# Fitting a minibinder to a fibrinogen C-terminal domain

The binder covers a patch of strands, loops and helix on a fibrinogen C-terminal domain-containing protein from Ridgeia piscesae. This surface mixes aromatic and aliphatic side chains with charged ones, and the 63-residue minibinder meets it mainly through its first and third helices.

Target: MEGDGWYVFQRRQDGSVDFYRNWARYNEGFGDVAGEFWLGNDYLHDITSQQPYVLRIDMEDFKNEHRYAAYSNFAVASERDKYTLSIGAYSGTAGDSLTTFHSGRPFSTKDRDNDENSDSCAQLYKGAWWYGDCHRSNLNGAYLGGPHTTFADGIEWHSWHDYYYSLQKVTMKLRP

Starting binder: MKNLDKFLESLVEAVEKIDDASPELKEAKEEVKKKIKSGDKLEVIMAIMRFVEVYDEDKKKKQ

Folding the sequences together gives this model.
Amino acid sequence: MEGDGWYVFQRRQDGSVDFYRNWARYNEGFGDVAGEFWLGNDYLHDITSQQPYVLRIDMEDFKNEHRYAAYSNFAVASERDKYTLSIGAYSGTAGDSLTTFHSGRPFSTKDRDNDENSDSCAQLYKGAWWYGDCHRSNLNGAYLGGPHTTFADGIEWHSWHDYYYSLQKVTMKLRP
Amino acid sequence: MKNLDKFLESLVEAVEKIDDASPELKEAKEEVKKKIKSGDKLEVIMAIMRFVEVYDEDKKKKQ
């Protein structure tokens, strides 16, 4: 499963690309496929609306420990429906920081607040995600390089590390 | 109109610049080139996403 037939749509590895971007950039995609990038929410919708996909997230901390999360029935809705996340059953080694809190929620960016908080979660936590009030994961957050003193604004996966630890590497990918 | 064509062009350029030292990466790059000729934008994107996975696997082998 983890090594065959996957299609990568996001990578974090070194902080070389700014992920604190606006709605238009997240719709279109940005970054460098040889480095850090986000494919684009319009492409994700076009892909995931055609058939069922499994989502896999590979994560690595600064001790070079690797863990993953995988989810059935991954889909992203159209822009009109605010790219709402649809996601099914969890499997993996990192614990679930996505299905319980984030499934069914619209996408938010620093200039498009669709969350359940009176303030912008994207601005508070320096990213773009399917925020509620606010998150259990923040994989498009700031590249803070492991332990950090600011609350929950790094590359966070709370079921593995606390809200003061930003991951070293992340890859998000999908497969039919 | 969104800037999808500009980002797609930048992705294709990035793929073309990546050294394809392994047979697997060379094959994945040729698949990208094939899909470009087909003219189907979504097929090109998916070929690139697949190329990126092969690229990542190649990098792990060199470590």
């Amino acid at each position: 499963m983890e090594g065959d037939g996957w299609y990568v749509f996001q990578r974090r590895q070194d902080g070389s690309v700014d992920f604190y971007r606006n709605w238009a950039r997240y719709n279109e995609g940005f970054g460098d496929v040889a480095g850090e990038f986000w494919l684009g929410n319009d492409y994700l919708h076009d892909i995931t609306s055609q058939q069922p996909y499994v989502l896999r997230i590979d994560m690595e901390d600064f001790k070079n420990e690797h863990r993953y999360a995988a989810y059935s029935n991954f889909a992203v809705a159209s822009e009109r429906d605010k790219y709402t996340l649809s996601i099914g059953a969890y499997s993996g080694t990192a614990g679930d920081s996505l299905t319980t809190f984030h499934s069914g929620r619209p996408f938010s960016t620093k200039d498009r607040d669709n969350d359940e908080n009176s303030d912008s979660c994207a601005q508070l936590y320096k990213g773009a995600w399917w925020y509620g009030d606010c998150h259990r994961s923040n994989l498009n957050g700031a590249y803070l390089g492991g332990p950090h003193t600011t609350f929950a604004d790094g590359i966070e996966w709370h079921s593995w590390h606390d809200y003061y630890y930003s991951l070293q590497k992340v890859t998000m990918k999908l497969r039919p | 109109m969104k800037n999808l064509d500009k980002f797609l062009e930048s992705l294709v350029e990035a793929v073309e610049k990546i050294d394809d030292a392994s047979p697997e990466l060379k094959e994945a790059k040729e698949e990208v080139k094939k899909k470009i000729k087909s003219g189907d934008k979504l097929e090109v994107i998916m070929a690139i996403m697949r190329f990126v996975e092969v690229y990542d696997e190649d990098k792990k082998k060199k470590q």

All structures and binding effects here are computed predictions, not measurements. Each step mutates the parent, the best binder so far, and is compared with it.

## Step 1: Position 3

Changing N to H at position 3 leaves predicted affinity about the same. Either loop residue rests against target E28, and binder L4 loses its backbone hydrogen bond to target Y43 at no evident cost. The parent stays.

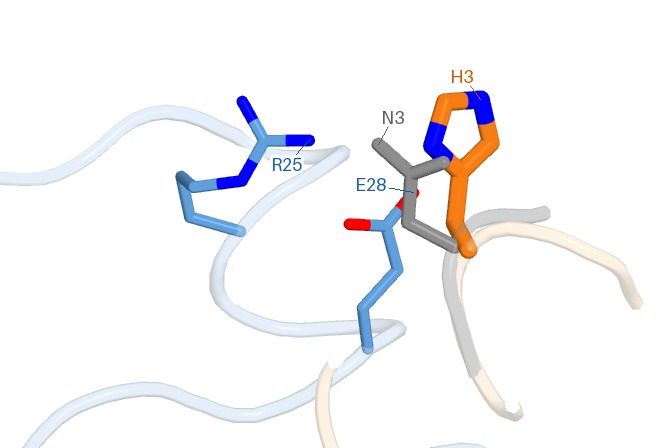
Position 3, N (gray) to H (orange), with target R25 and E28 (blue). These views use one predicted model apiece and draw its polar contacts as dashes; the text goes by what most predictions agree on, which may be fewer bonds.

## Step 2: Position 49

With M to E at position 49, predicted affinity falls sharply, and no reliable binding pose emerges. The parent's M49, in helix 3, nestles among target Y7, V8, L39, I47 and L174, and its backbone hydrogen-bonds to that of V8. Burying a charge in this hydrophobic pocket is probably costly.

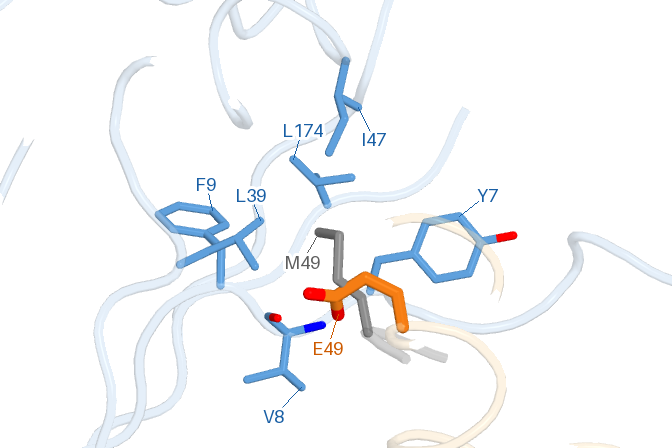
M to E at position 49, with target Y7, V8, L39 and I47.

## Step 3: Position 49

M to L at position 49 is expected to hurt. Leucine still touches target Y7, V8 and L39, but loses I47, L174 and the backbone hydrogen bond. Hydrophobicity alone seems insufficient: the pocket may need methionine's longer, unbranched chain.

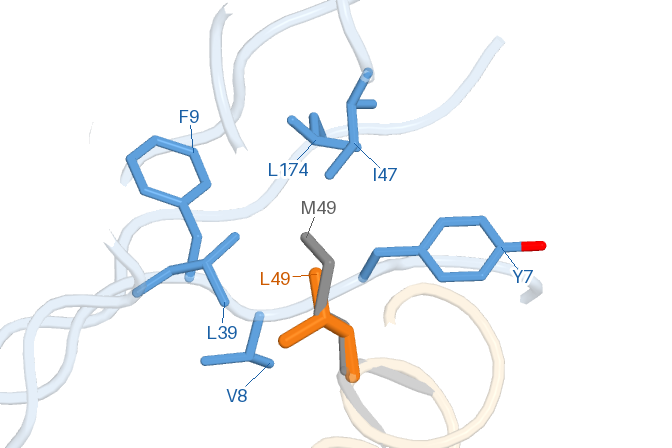
M to L at position 49, with target V8, I47 and L174.

## Step 4: Positions 7, 49, 50 and 52

Combining F to M at position 7, M to L at 49, R to Q at 50 and V to M at 52 gives a binder expected to be weaker. Binder L49 keeps the backbone bond this time but again misses target I47 and L174. Binder M7 trades target L39 for F37, and binder Q50 loses target G5. A new backbone hydrogen bond from binder M52 to target R11 does not rescue the set.

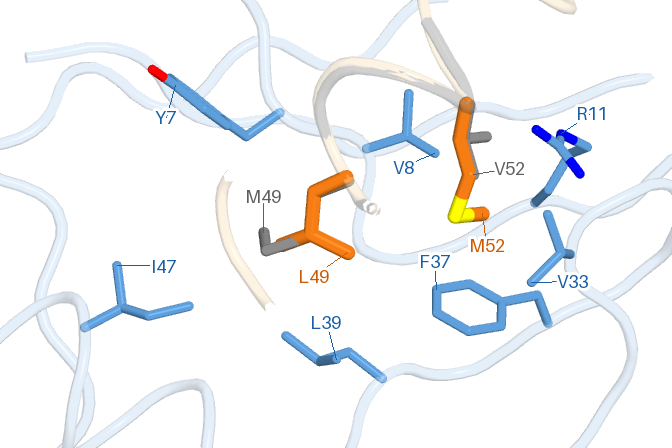
M to L at 49 and V to M at 52, with target V8, R11 and F37.

## Step 5: Positions 45, 49, 53 and 56

I to L at position 45, M to F at 49, E to V at 53 and D to L at 56 make predicted affinity fall steeply. The model finds no dependable pose. The parent's salt bridges, binder E53 to target K173 and binder D56 to target R11, become impossible, and a rigid ring may not fit the methionine pocket.

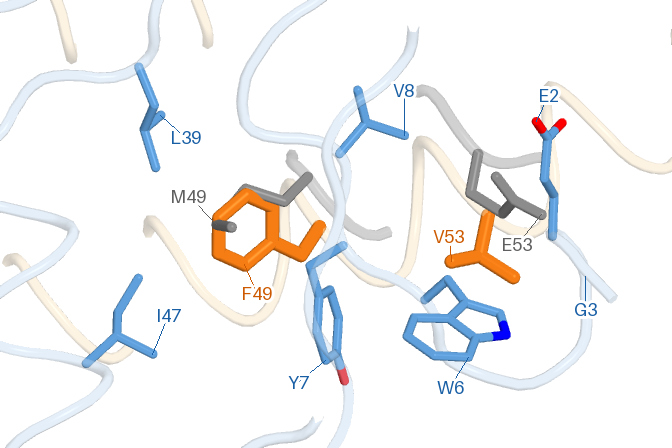
M to F at 49 and E to V at 53, with target W6, Y7 and V8.

## Step 6: Positions 4, 42, 49 and 63

L to A at position 4, L to S at 42, M to F at 49 and Q to R at 63 are expected to hurt badly. Again the pose is uncertain. Phenylalanine is a shared suspect with step 5, but this set also shortens the leucines that lay against target E28, Y43, D46 and I47.

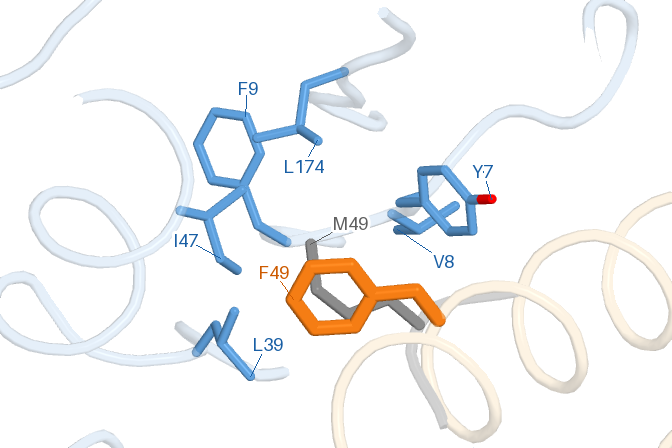
M to F at position 49, with target Y7, L39 and L174.

## Step 7: Position 15

V to F at position 15 is expected to give a much weaker binder. Both residues only graze target V33, so the contacts do not explain the drop. The larger ring might disturb the binder's own packing around helix 1.

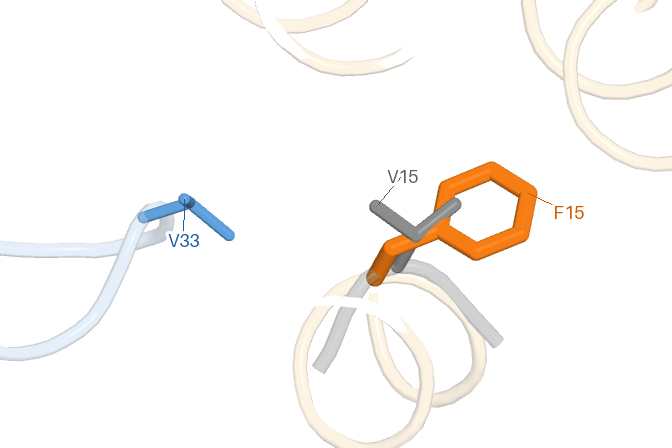
V to F at position 15, with target V33.

## Step 8: Positions 46, 53, 55 and 59

Predicted affinity falls a long way with M to K at position 46, E to K at 53, Y to F at 55 and K to Q at 59. Binder K46 exchanges packing against target Y7, I47 and Y53 for a hydrogen bond to Q50. Binder K53 loses target W6 and K173, and the backbone bond at binder M49 disappears. Positive charge may suit neither site.

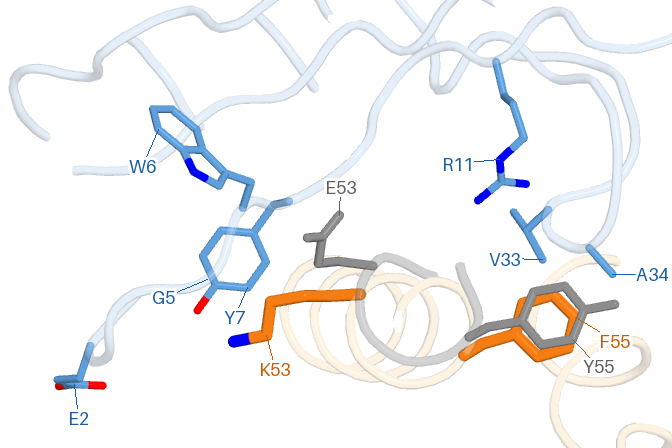
E to K at 53 and Y to F at 55, with target G5, W6 and A34.

## Step 9: Position 55

Y to M at position 55 has little effect on predicted affinity. Both side chains lean on target A34, suggesting that this contact needs no aromatic ring.

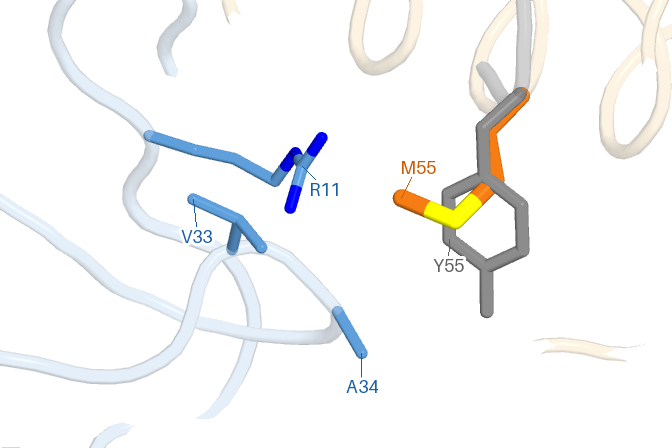
Y to M at position 55, with target V33 and A34.

## Step 10: Position 2

K to P at position 2 is expected to be neutral. Neither loop residue holds a lasting contact with the target, and the starting design remains the parent.

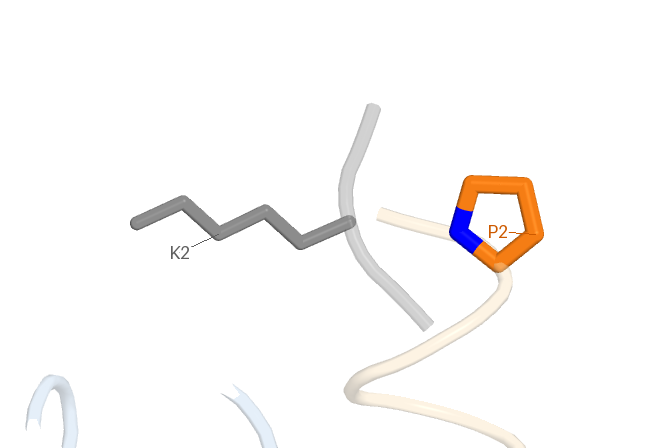
K to P at position 2, with the old binder overlaid on the new pose and no target residue near enough to draw.

## Step 11: Position 52

With V to A at position 52, predicted affinity rises, and this design becomes the parent. Alanine gives up target V33, keeps V8 and F37, and gains a backbone hydrogen bond to R11. The smaller side chain may let helix 3 settle closer; binder M49 now also reaches target F9.

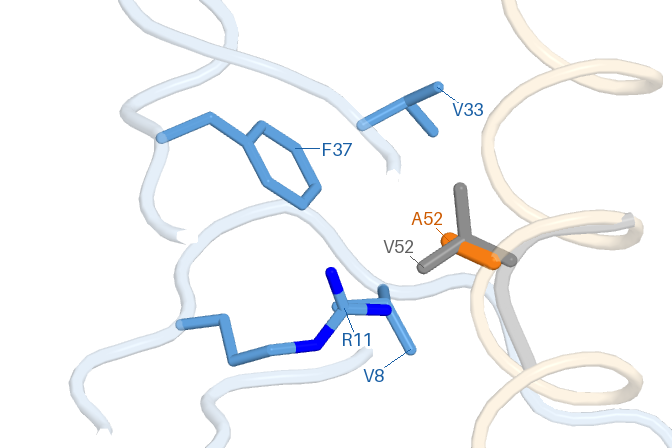
V to A at position 52, with target V8, R11, V33 and F37.

## Step 12: Positions 14, 49, 52 and 53

A to V at position 14, M to L at 49, A to L at 52 and E to R at 53 are expected to hurt severely. Binder L49 retains only target Y7 and L39, binder L52 shifts from target V8, F37 and R11 to V33, and binder R53 loses target W6 and K173. Helix 3 appears to sit less snugly.

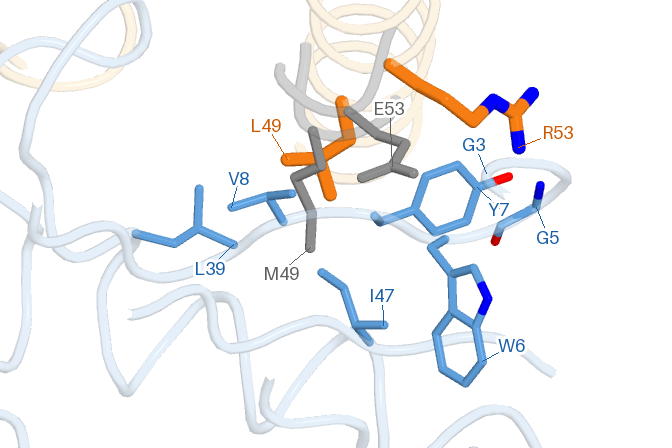
M to L at 49 and E to R at 53, with target G5, Y7 and L39.

## Step 13: Positions 18, 48, 50 and 56

Predicted affinity holds steady after I to L at position 18, I to V at 48, R to N at 50 and D to E at 56. Binder N50 stays against target Y7 and adds a hydrogen bond to the W6 backbone. Binder E56 preserves the salt bridge to target R11 and bonds to T171. Extra hydrogen bonds bring no net gain, so the parent stays.

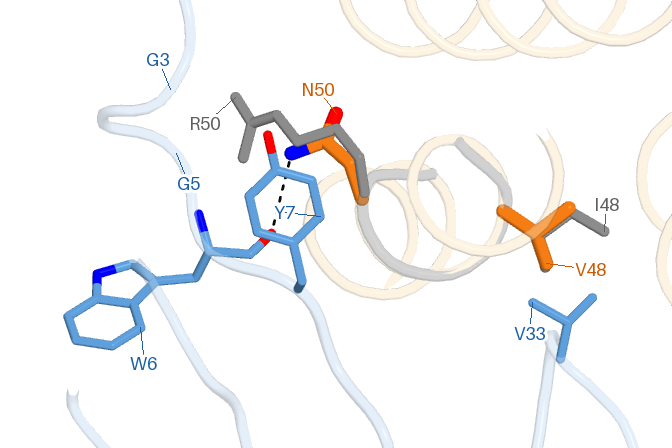
R to N at 50 and I to V at 48, with target W6, Y7 and V33.

## Step 14: Positions 5, 46, 49 and 52

D to M at position 5, M to L at 46, M to L at 49 and A to Y at 52 yield a binder expected to be far weaker. Binder L46 loses target Y53, and binder L49 loses most of its pocket. Binder Y52 lies on target V33 and A34 instead of V8 and F37, perhaps too bulky for alanine's place.

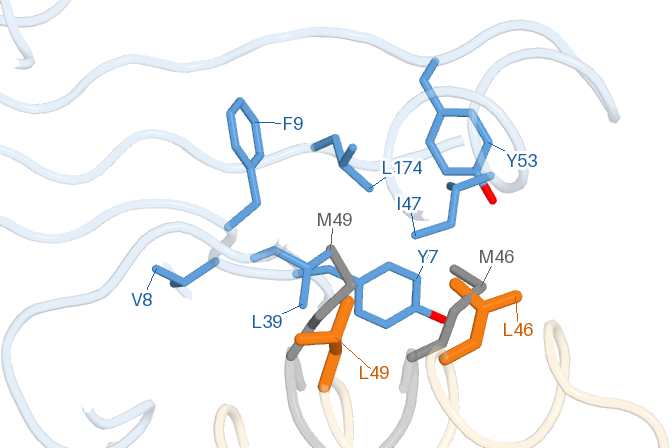
M to L at both 46 and 49, with target Y7, I47 and Y53.

## Step 15: Positions 7, 18, 42 and 57

F to W at position 7, I to V at 18, L to F at 42 and E to D at 57 barely move predicted affinity. Binder W7 spreads further across the target and hydrogen-bonds to the backbones of its E28 and L39. Weaker contact of binder V18 with target A34, and binder M46 losing target Y53, may offset this. The set is not kept.

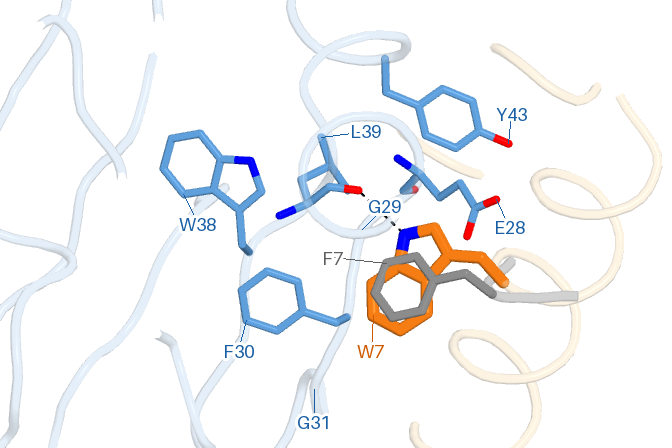
F to W at position 7, with target E28, F30, L39 and Y43.

## Step 16: Positions 7, 49, 50 and 53

Predicted affinity falls heavily with F to M at position 7, M to L at 49, R to K at 50 and E to P at 53. Binder L49 again misses target I47 and L174. Binder P53 loses target W6 and K173, and proline, lacking a backbone NH, may also distort helix 3.

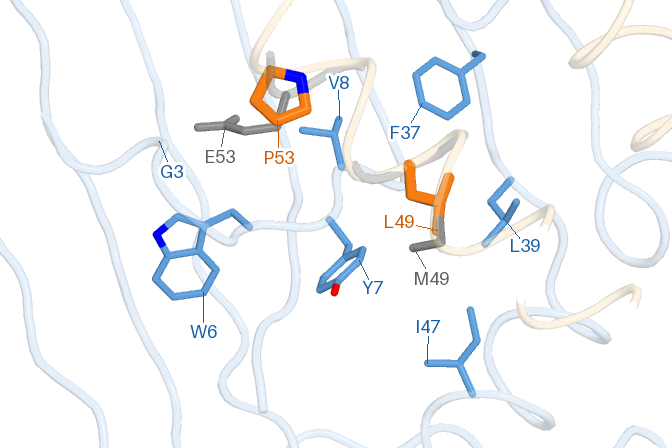
M to L at 49 and E to P at 53, with target W6, V8 and I47.

## Step 17: Positions 3, 14, 48 and 53

N to Y at position 3, A to G at 14, I to V at 48 and E to H at 53 are expected to help, and all pass into the new parent. Binder H53 forgoes the salt bridge to target K173 but keeps W6 and hydrogen-bonds to the G3 backbone. The other mutated residues touch the target little or not at all, while binder V15 now packs against target V33. Histidine is a plausible contributor, but it is not tested alone.

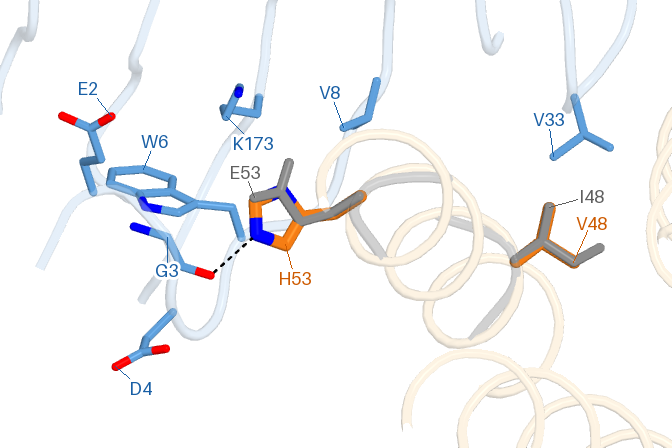
E to H at 53 and I to V at 48, with target G3, W6, V33 and K173.

## Step 18: Position 45

I to A at position 45 leaves predicted affinity essentially unchanged. Alanine keeps target Y43 but loses L39. New contacts from binder F7, L8 and L11 may compensate. The parent stays.

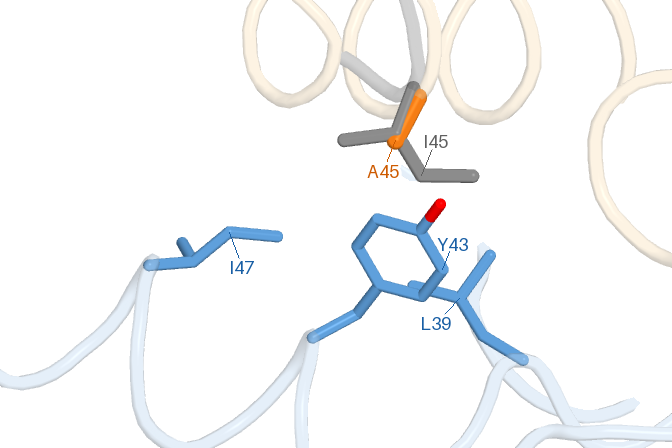
I to A at position 45, with target L39, Y43 and I47.

## What this target wants

The best design comes from step 17 and carries Y3, G14, V48, A52 and H53. Its modelled interface is confident, and it is expected to bind more strongly than the starting design.

Final binder: MKYLDKFLESLVEGVEKIDDASPELKEAKEEVKKKIKSGDKLEVIMAVMRFAHVYDEDKKKKQ

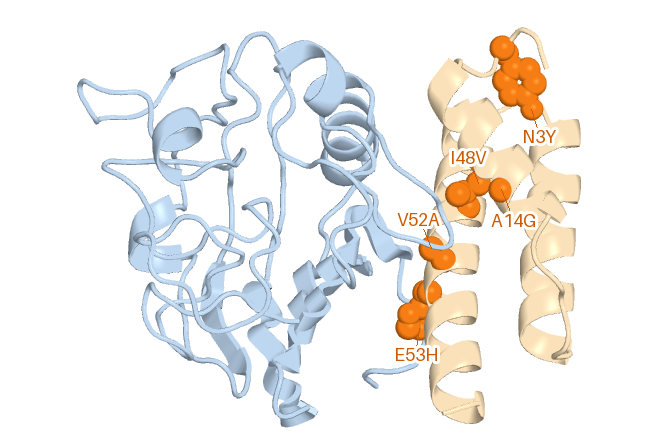
The final complex, with the target pale blue, the binder pale orange and the mutated side chains as orange spheres.

The predictions favor methionine at binder position 49, reaching into the pocket of target Y7, V8, F9, L39, I47 and L174. They also favor small alanine at 52, against target V8 and F37. Histidine at 53 fits beside target G3 and W6, and the salt bridge to K173 appears dispensable.

Around this core, the better designs keep an aromatic residue at binder position 7 against target F30 and L39, hydrophobic residues at 42 and 46 against target I47, and an acid at 56 facing target R11. Binder positions 2, 3, 45 and 55 tolerate the mutations tried.

The predictions argue against glutamate or leucine at 49 and phenylalanine at 15. Phenylalanine at 49, lysine at 46, residues larger than valine at 52, and lysine, arginine, valine or proline at 53 also look unfavorable, though these appear only alongside other mutations.